Nanobody variants against an Aculeata fibronectin type-III domain

The target is a fibronectin type-III domain-containing protein from Aculeata, and the site poses a problem of mixed chemistry. Its strands and loops expose aromatic and aliphatic groups alongside glutamates and arginines. A binder has to cover the nonpolar surface while accommodating nearby charges of both signs, which are costly to take out of water without a partner.

Target sequence: MGGGGSVQMPTGKPIITSAHNTSATSIYLAWKAPSPDTIHGEFLGYRIGYKPRDKPHMEEKEVYIRNPAIDNHTIRNLQTYTQYLVSLQVFNPEGHGPATTISVMTDEGEVVPFNHPIPGIRPLT

Starting nanobody: QLQLVESGGGLVQAGGSMRLSCAASRNISLPFMGWHRQAPGKQRELVAKIFLDYKTYADSVKGRFTISRDNTKNTVYLQMNSLKVEDTAVYYCAAISAATGQEYWGQGTQVTVSS

This is the structural model for those sequences.
Amino acid sequence: MGGGGSVQMPTGKPIITSAHNTSATSIYLAWKAPSPDTIHGEFLGYRIGYKPRDKPHMEEKEVYIRNPAIDNHTIRNLQTYTQYLVSLQVFNPEGHGPATTISVMTDEGEVVPFNHPIPGIRPLT
Amino acid sequence: QLQLVESGGGLVQAGGSMRLSCAASRNISLPFMGWHRQAPGKQRELVAKIFLDYKTYADSVKGRFTISRDNTKNTVYLQMNSLKVEDTAVYYCAAISAATGQEYWGQGTQVTVSS
């Protein structure tokens, strides 16, 4: 965002095209970059932030993808049966753009005597 | 709550060197950290900032000051060389959360450069 001589950050959001669990402990994301006009500098790549939805005070874990050509990623080592808030944003040397945020549920754990796993359905934003 | 704790300020002769440190009170990721300063009767100004590996300096300090950090400690440093009397100011550490955009500020540390 522009402002009287402060940091010039990207203004565009990535568009998430796929988001679902791939196991009890992993989530797959795929996306498209925002318009090049919204990067406002050298397009460096993406930041993914994630945390359990029910723990809003927990600090996000993060992954930096320092290659703007990458358009997908699998987040691993997640807790089972847990709804995650996942955010995705582009960055340039000045900082991050605004985040696109979704919710994705991991499957229940292996060899658990449940009657149902919870579906990996994200809520409306 | 996250606190930024500055250290390393004090009195130094012109031409000397000083290193400021700023540590975050929690072990969290702070990709944006930096230093500002406020001299008597002046507005606070950016001195240096670091985002990931990208460093930016005010024109008045380029070539004399170096920002760096130790990601294992969530600590940012300002190495100040060839100090001038006009570098006399309160130096503030700042950080910005990537997730929320919230700004955090330290309490400031006085740097006084005597001629």

All structures and outcomes are computed, not measured, with changes in binding taken from how a structure prediction model rates each interface. Numbering runs sequentially along each chain, without an antibody scheme. Target residues are always labelled as such, and all others belong to the binder.

In the starting model, CDR2 sets F51, L52 and Y54 against a patch that includes target L44, Y64, F91 and P93, while K49 pairs with target E94 and D53 with target R66. CDR1 reaches target E59, E62, E94 and G95, and A98 in CDR3 meets target R47. Each design is made from the incumbent, the best design so far, and compared with it.

Design 1. With D53E and T56R, both in CDR2, the nanobody is predicted to bind more tightly. The longer E53 keeps the salt bridge to target R66. Whereas T56 has no lasting contact, R56 reaches target E94 and pairs with it, and F51 now touches that glutamate too. The added salt bridge is a plausible cause, though this design does not separate the mutations. Both are carried forward.

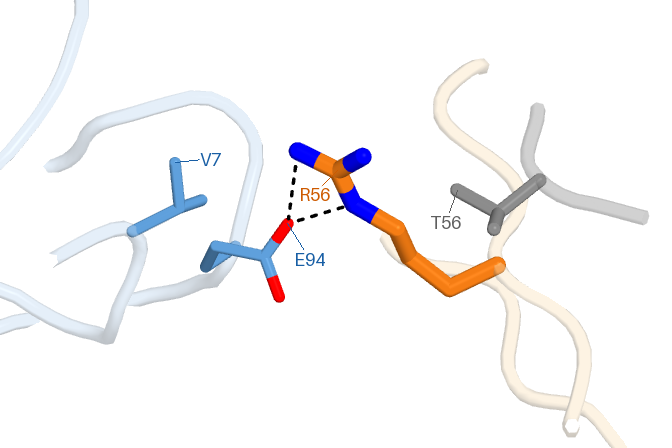
T56R beside target V7 and E94, with the old side chain in gray, the new one in orange and target residues in blue. Each close-up shows one of several predicted models, with close polar atoms joined by dashes; the discussion ignores those that don't recur across predictions.

Design 2. Y54P in CDR2 sends computed binding sharply down. Y54 lies against target L44 and P93, and with proline the model cannot place the binder reliably. Proline removes the aromatic ring and restricts the backbone, so both lost packing and a distorted loop may contribute. Y54 stays.

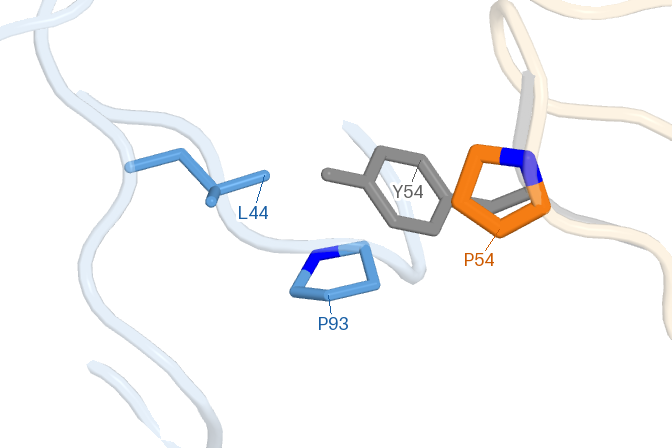
Y54P, overlaid on the earlier design's pose, with target L44 and P93.

Design 3. E103M replaces an acid in CDR3 with a neutral, flexible side chain, and computed binding goes up. Neither residue has a stable contact with the target, so the contacts do not explain the gain. M103 joins the incumbent.

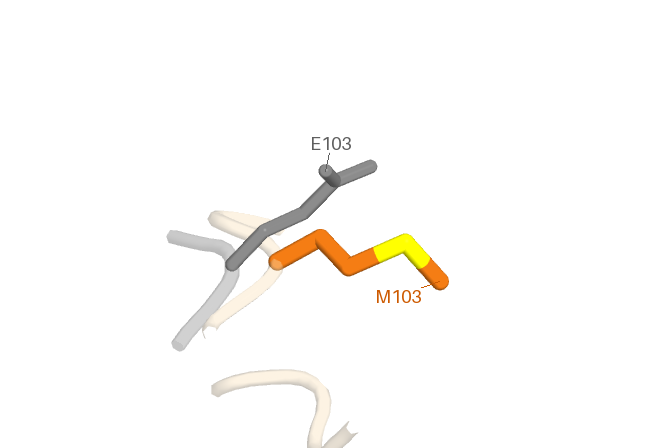
E103M, with no target residue near enough to draw.

Design 4. The CDR2 mutant K49Y is predicted to bind far more weakly. K49 forms a salt bridge with target E94, whereas the mutant has no dependable binding geometry. A bulky, neutral tyrosine probably cannot stand in for a flexible cation next to this carboxylate. The incumbent keeps K49.

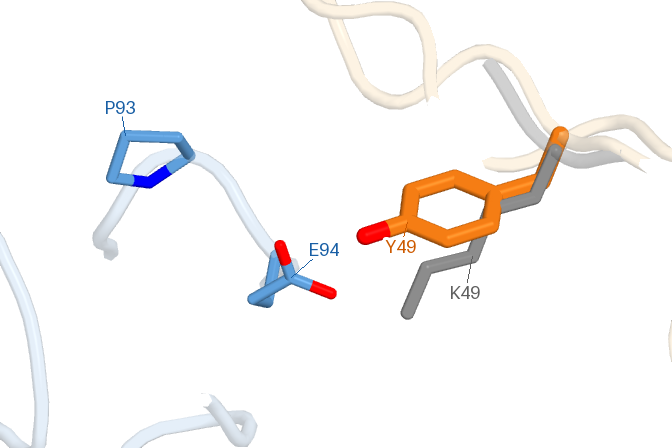
K49Y, overlaid on the earlier design's pose, with target P93 and E94.

Design 5. Computed binding goes down with E53Y in CDR2. The salt bridge to target R66 disappears, and tyrosine finds no lasting contact in its place. Aromatic rings can stack on arginine, but here an acid seems the better partner. E53 is retained.

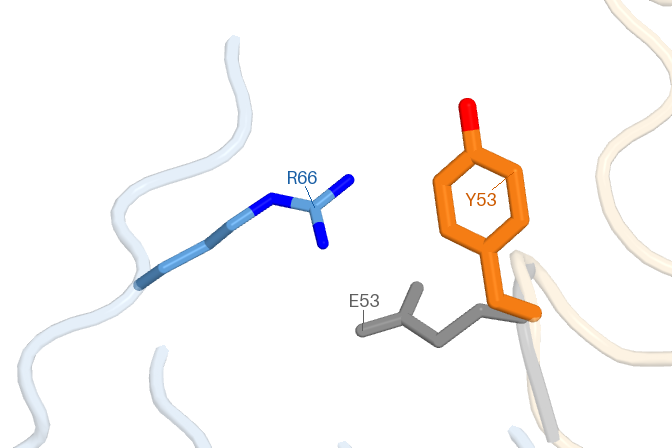
E53Y and target R66.

Design 6. R56E reverses a CDR2 charge, and computed binding drops steeply. The arginine's pairing with target E94 gives way to a close approach between carboxylates, which likely repel each other. A new contact between F32 and target M9 does not make up the difference, and R56 stays.

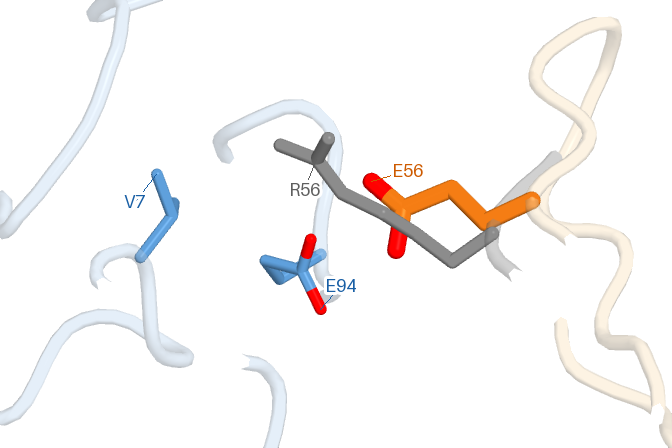
R56E near target V7 and E94.

Design 7. L52D in CDR2 is predicted to bind much more weakly. Leucine rests against the rings of target Y64 and F91, while the aspartate variant cannot be positioned with confidence. Burying a carboxylate there would presumably cost hydration and return little packing. The mutation is dropped.

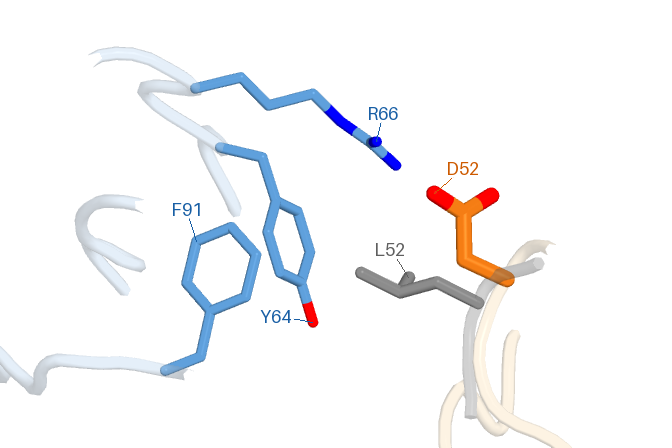
L52D, overlaid on the earlier design's pose, with target Y64, R66 and F91.

Design 8. With F51N in CDR2, computed binding falls a long way. The phenyl ring spans target F91, P93, E94, G95 and H96, and the model finds no convincing complex for the mutant. Asparagine is probably too small and polar to cover this stretch. F51 remains.

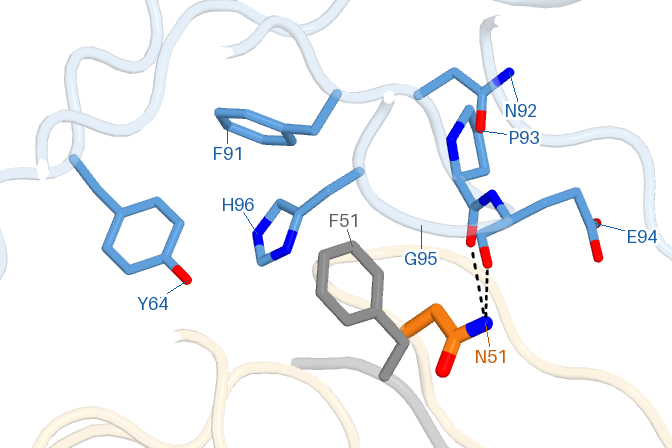
F51N with target Y64 and the target segment from F91 to H96.

Design 9. L52T puts a small, uncharged residue in CDR2, and predicted binding is much weaker. Leucine's fit against target Y64 and F91 is replaced by an uncertain placement of the whole binder. Taken with L52D, this suggests that avoiding charge is not enough, and that leucine's reach and nonpolar surface matter. The incumbent stands.

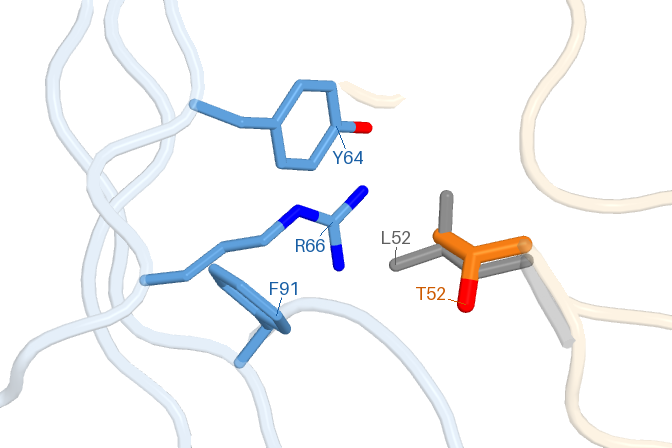
L52T beside target Y64, R66 and F91.

Design 10. F32D exchanges a CDR1 ring for an acid, and the design is predicted to bind far more tightly. F32 leans on target G95, while D32 only grazes target M9, E94 and G95. The new contacts arise elsewhere: K49 now lies against target E94 and hydrogen-bonds to its backbone, and R56 meets target V7. Removing the ring may let these basic residues settle closer, and the acid may help to position them. This design becomes the incumbent.

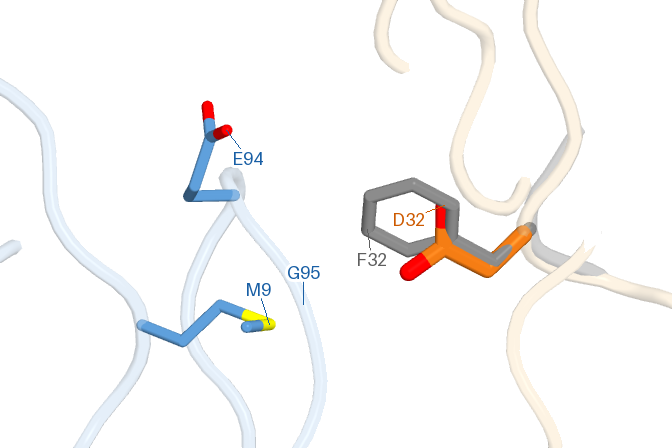
F32D with target M9, E94 and G95.

Design 11. F51R in CDR2 lowers computed binding greatly. The ring's broad contact with target F91 and the adjoining loop gives way to a complex the model cannot resolve. Arginine is large and could in principle pair with target E94, so the result suggests a need for a flat, nonpolar face. F51 is kept.

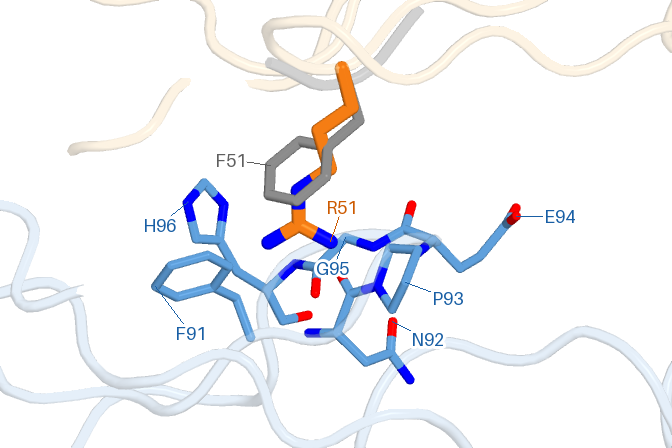
F51R, overlaid on the earlier design's pose, with target residues F91 to H96.

Design 12. S29A in CDR1 and F51V in CDR2 together give much weaker predicted binding. Alanine lacks the hydroxyl of S29, and the hydrogen bond to target E62 is lost. Valine still touches target P93 and G95 but no longer target F91, E94 or H96, while P31 gains a contact with target Y64. Either mutation could account for the drop, and neither is kept.

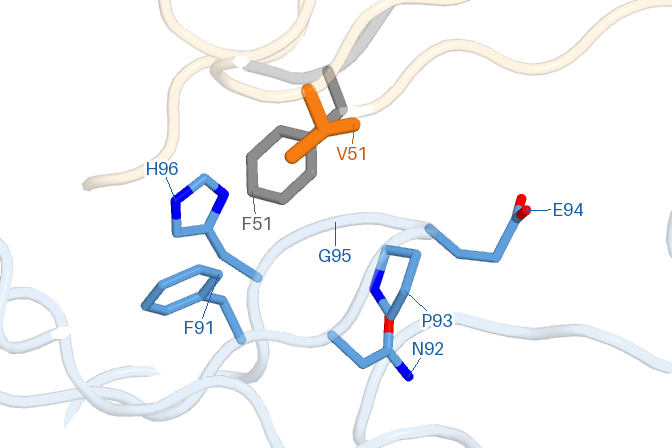
F51V against target residues F91 to H96.

Design 13. Y54F in CDR2 leaves computed binding about level. Phenylalanine covers target L44 and P93 just as tyrosine does, which implies that the ring does the work and the hydroxyl adds little. The incumbent retains Y54.

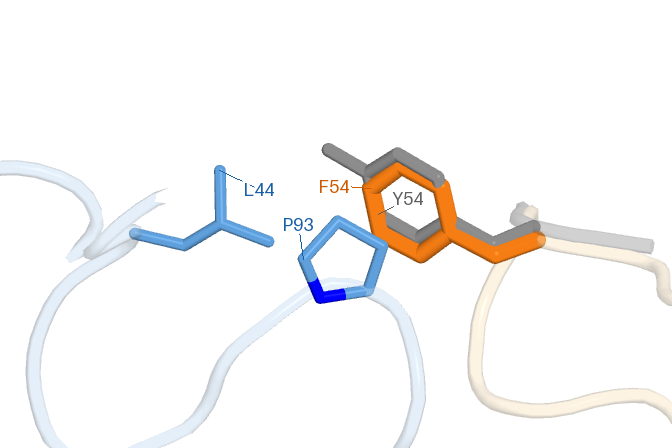
Y54F next to target L44 and P93.

Design 14. Combining D32R in CDR1 with A98Y in CDR3 takes computed binding far down. R32, like D32, only skims the target. A98 fits against target R47 and H96, with a backbone hydrogen bond to target Q89. Of these partners tyrosine keeps only target R47, and it also contacts target E60 and hydrogen-bonds to that backbone. Elsewhere, R26 loses a salt bridge to target E59, and K49 loses its packing and backbone hydrogen bond with target E94. Extra bulk at 98 or a positive charge at 32 may shift the binder, but the effects cannot be separated. Both mutations are discarded.

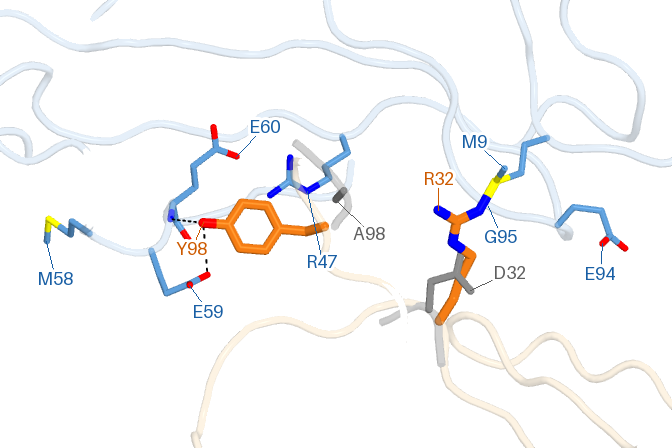
A98Y and D32R with target residues including M9, R47, E60 and E94.

Design 15. R56T restores the starting threonine in CDR2 and is predicted to bind far more weakly. The short side chain gives up the contact with target V7 and the salt bridge with target E94, which it now merely brushes. Because E53 is still present, this isolates the value of R56 in the incumbent and, along with R56E, points to a need for a long cation. R56 stays.

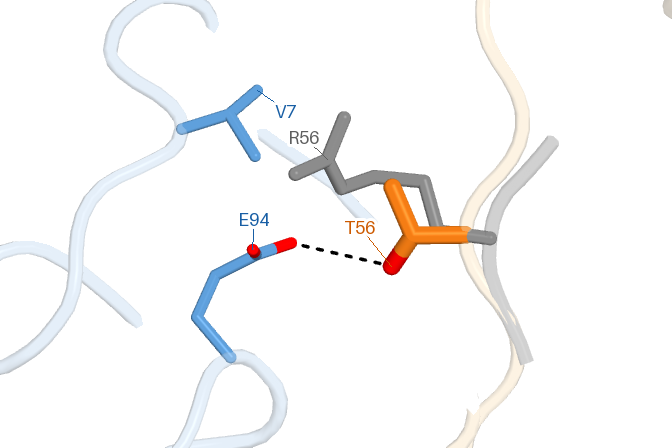
R56T with target V7 and E94.

Design 16. After K55T in CDR2, computed binding is essentially unchanged. Neither side chain engages the target in a lasting way. The contrast with neighbouring R56 suggests that positive charge counts where it has a specific partner. K55 remains.

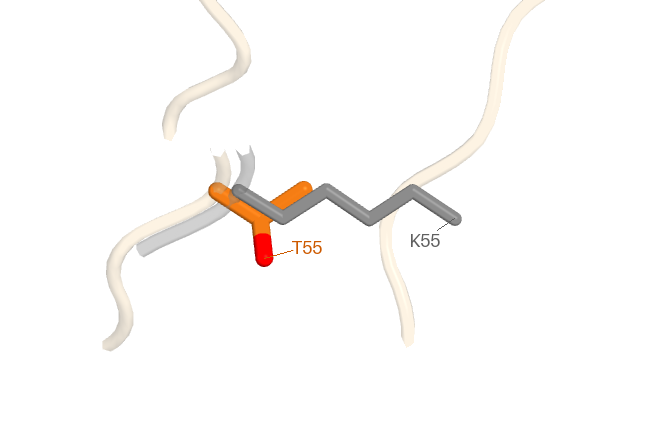
K55T, with no target residue within drawing range.

Design 17. F51N, now made in the incumbent carrying D32, again brings computed binding down heavily. Without the ring that covers target F91 and the adjoining loop, the binder's position is uncertain. The contacts gained with F32D apparently cannot compensate, and the mutation is set aside.

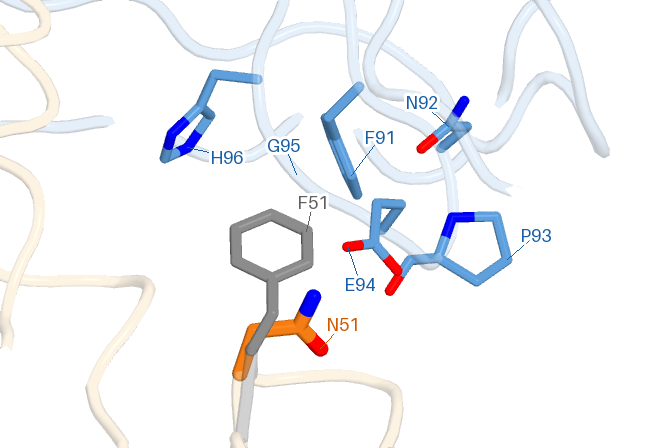
F51N, overlaid on the earlier design's pose, beside target residues F91 to H96.

Design 18. The CDR2 double mutant F51S and Y54I is predicted to bind much more weakly. It removes the rings that flank target P93 and extend to target F91 and L44, and no reliable complex emerges. Earlier results at 51 suggest that serine alone could cause this, so the effect of isoleucine at 54 is unknown. Neither is adopted.

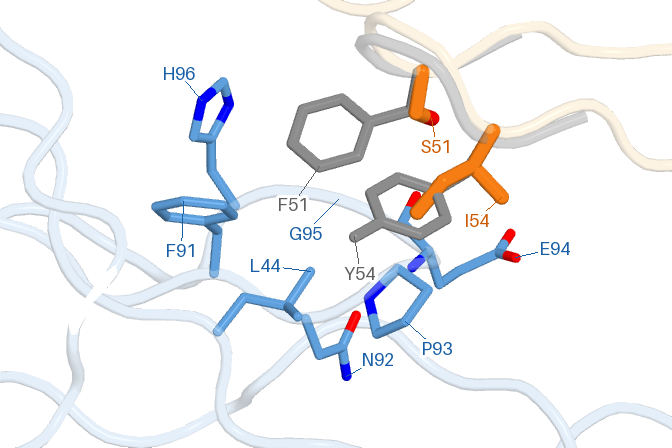
F51S and Y54I, overlaid on the earlier design's pose, with target L44 and target residues F91 to H96.

Design 19. A99K in the binder's CDR3 makes little difference to computed binding. Alanine has only glancing contacts, including target R47 and E60, whereas lysine forms a salt bridge with target E60. The cost of desolvating and ordering the lysine may cancel the attraction. The incumbent is unchanged.

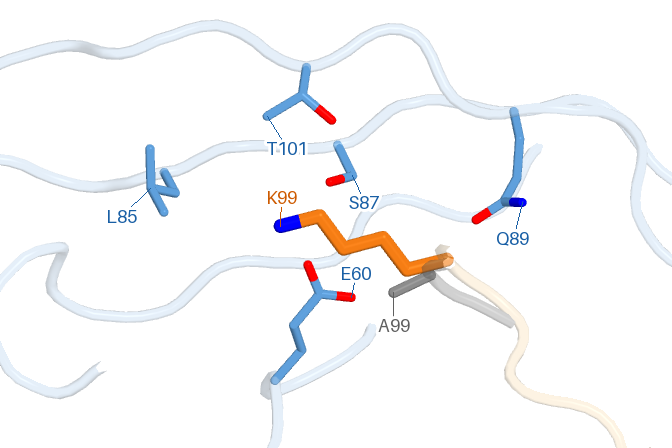
A99K with target E60, L85, S87, Q89 and T101.

The best design overall is design 10, which carries F32D, D53E, T56R and E103M and is predicted to bind far more tightly than the start, with a confidently modelled interface.

Final sequence: QLQLVESGGGLVQAGGSMRLSCAASRNISLPDMGWHRQAPGKQRELVAKIFLEYKRYADSVKGRFTISRDNTKNTVYLQMNSLKVEDTAVYYCAAISAATGQMYWGQGTQVTVSS

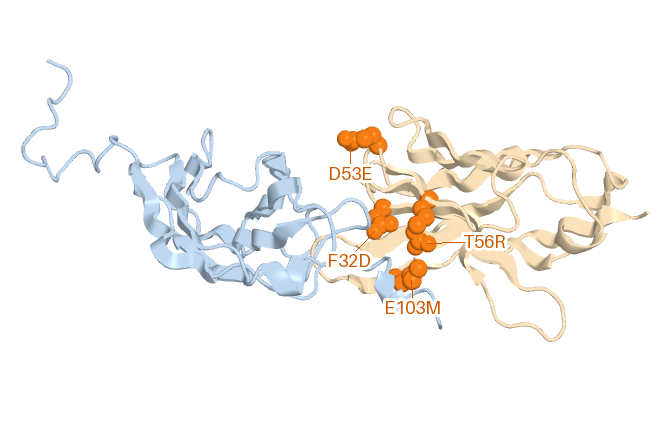
The whole final complex, with the target in pale blue, the binder in pale orange and side chains that differ from the start as orange spheres.

Against this target, the predictions favor a nonpolar CDR2 core bordered by matched charges. The core is phenylalanine at 51 over target F91 and the adjoining loop, leucine at 52 against target Y64 and F91, and tyrosine or phenylalanine at 54 on target L44 and P93. Around it, the long cations K49 and R56 pair with target E94, and an acid at 53 pairs with target R66. R26, I28, S29 and A98 supply further contacts, though none is tested alone. Aspartate is favored over phenylalanine at 32, and methionine over glutamate at 103, despite little or no direct contact. The predictions argue against small or polar residues at 51 and 52, proline at 54, loss of the charge pairs at 49, 53 and 56, and arginine at 32 combined with tyrosine at 98.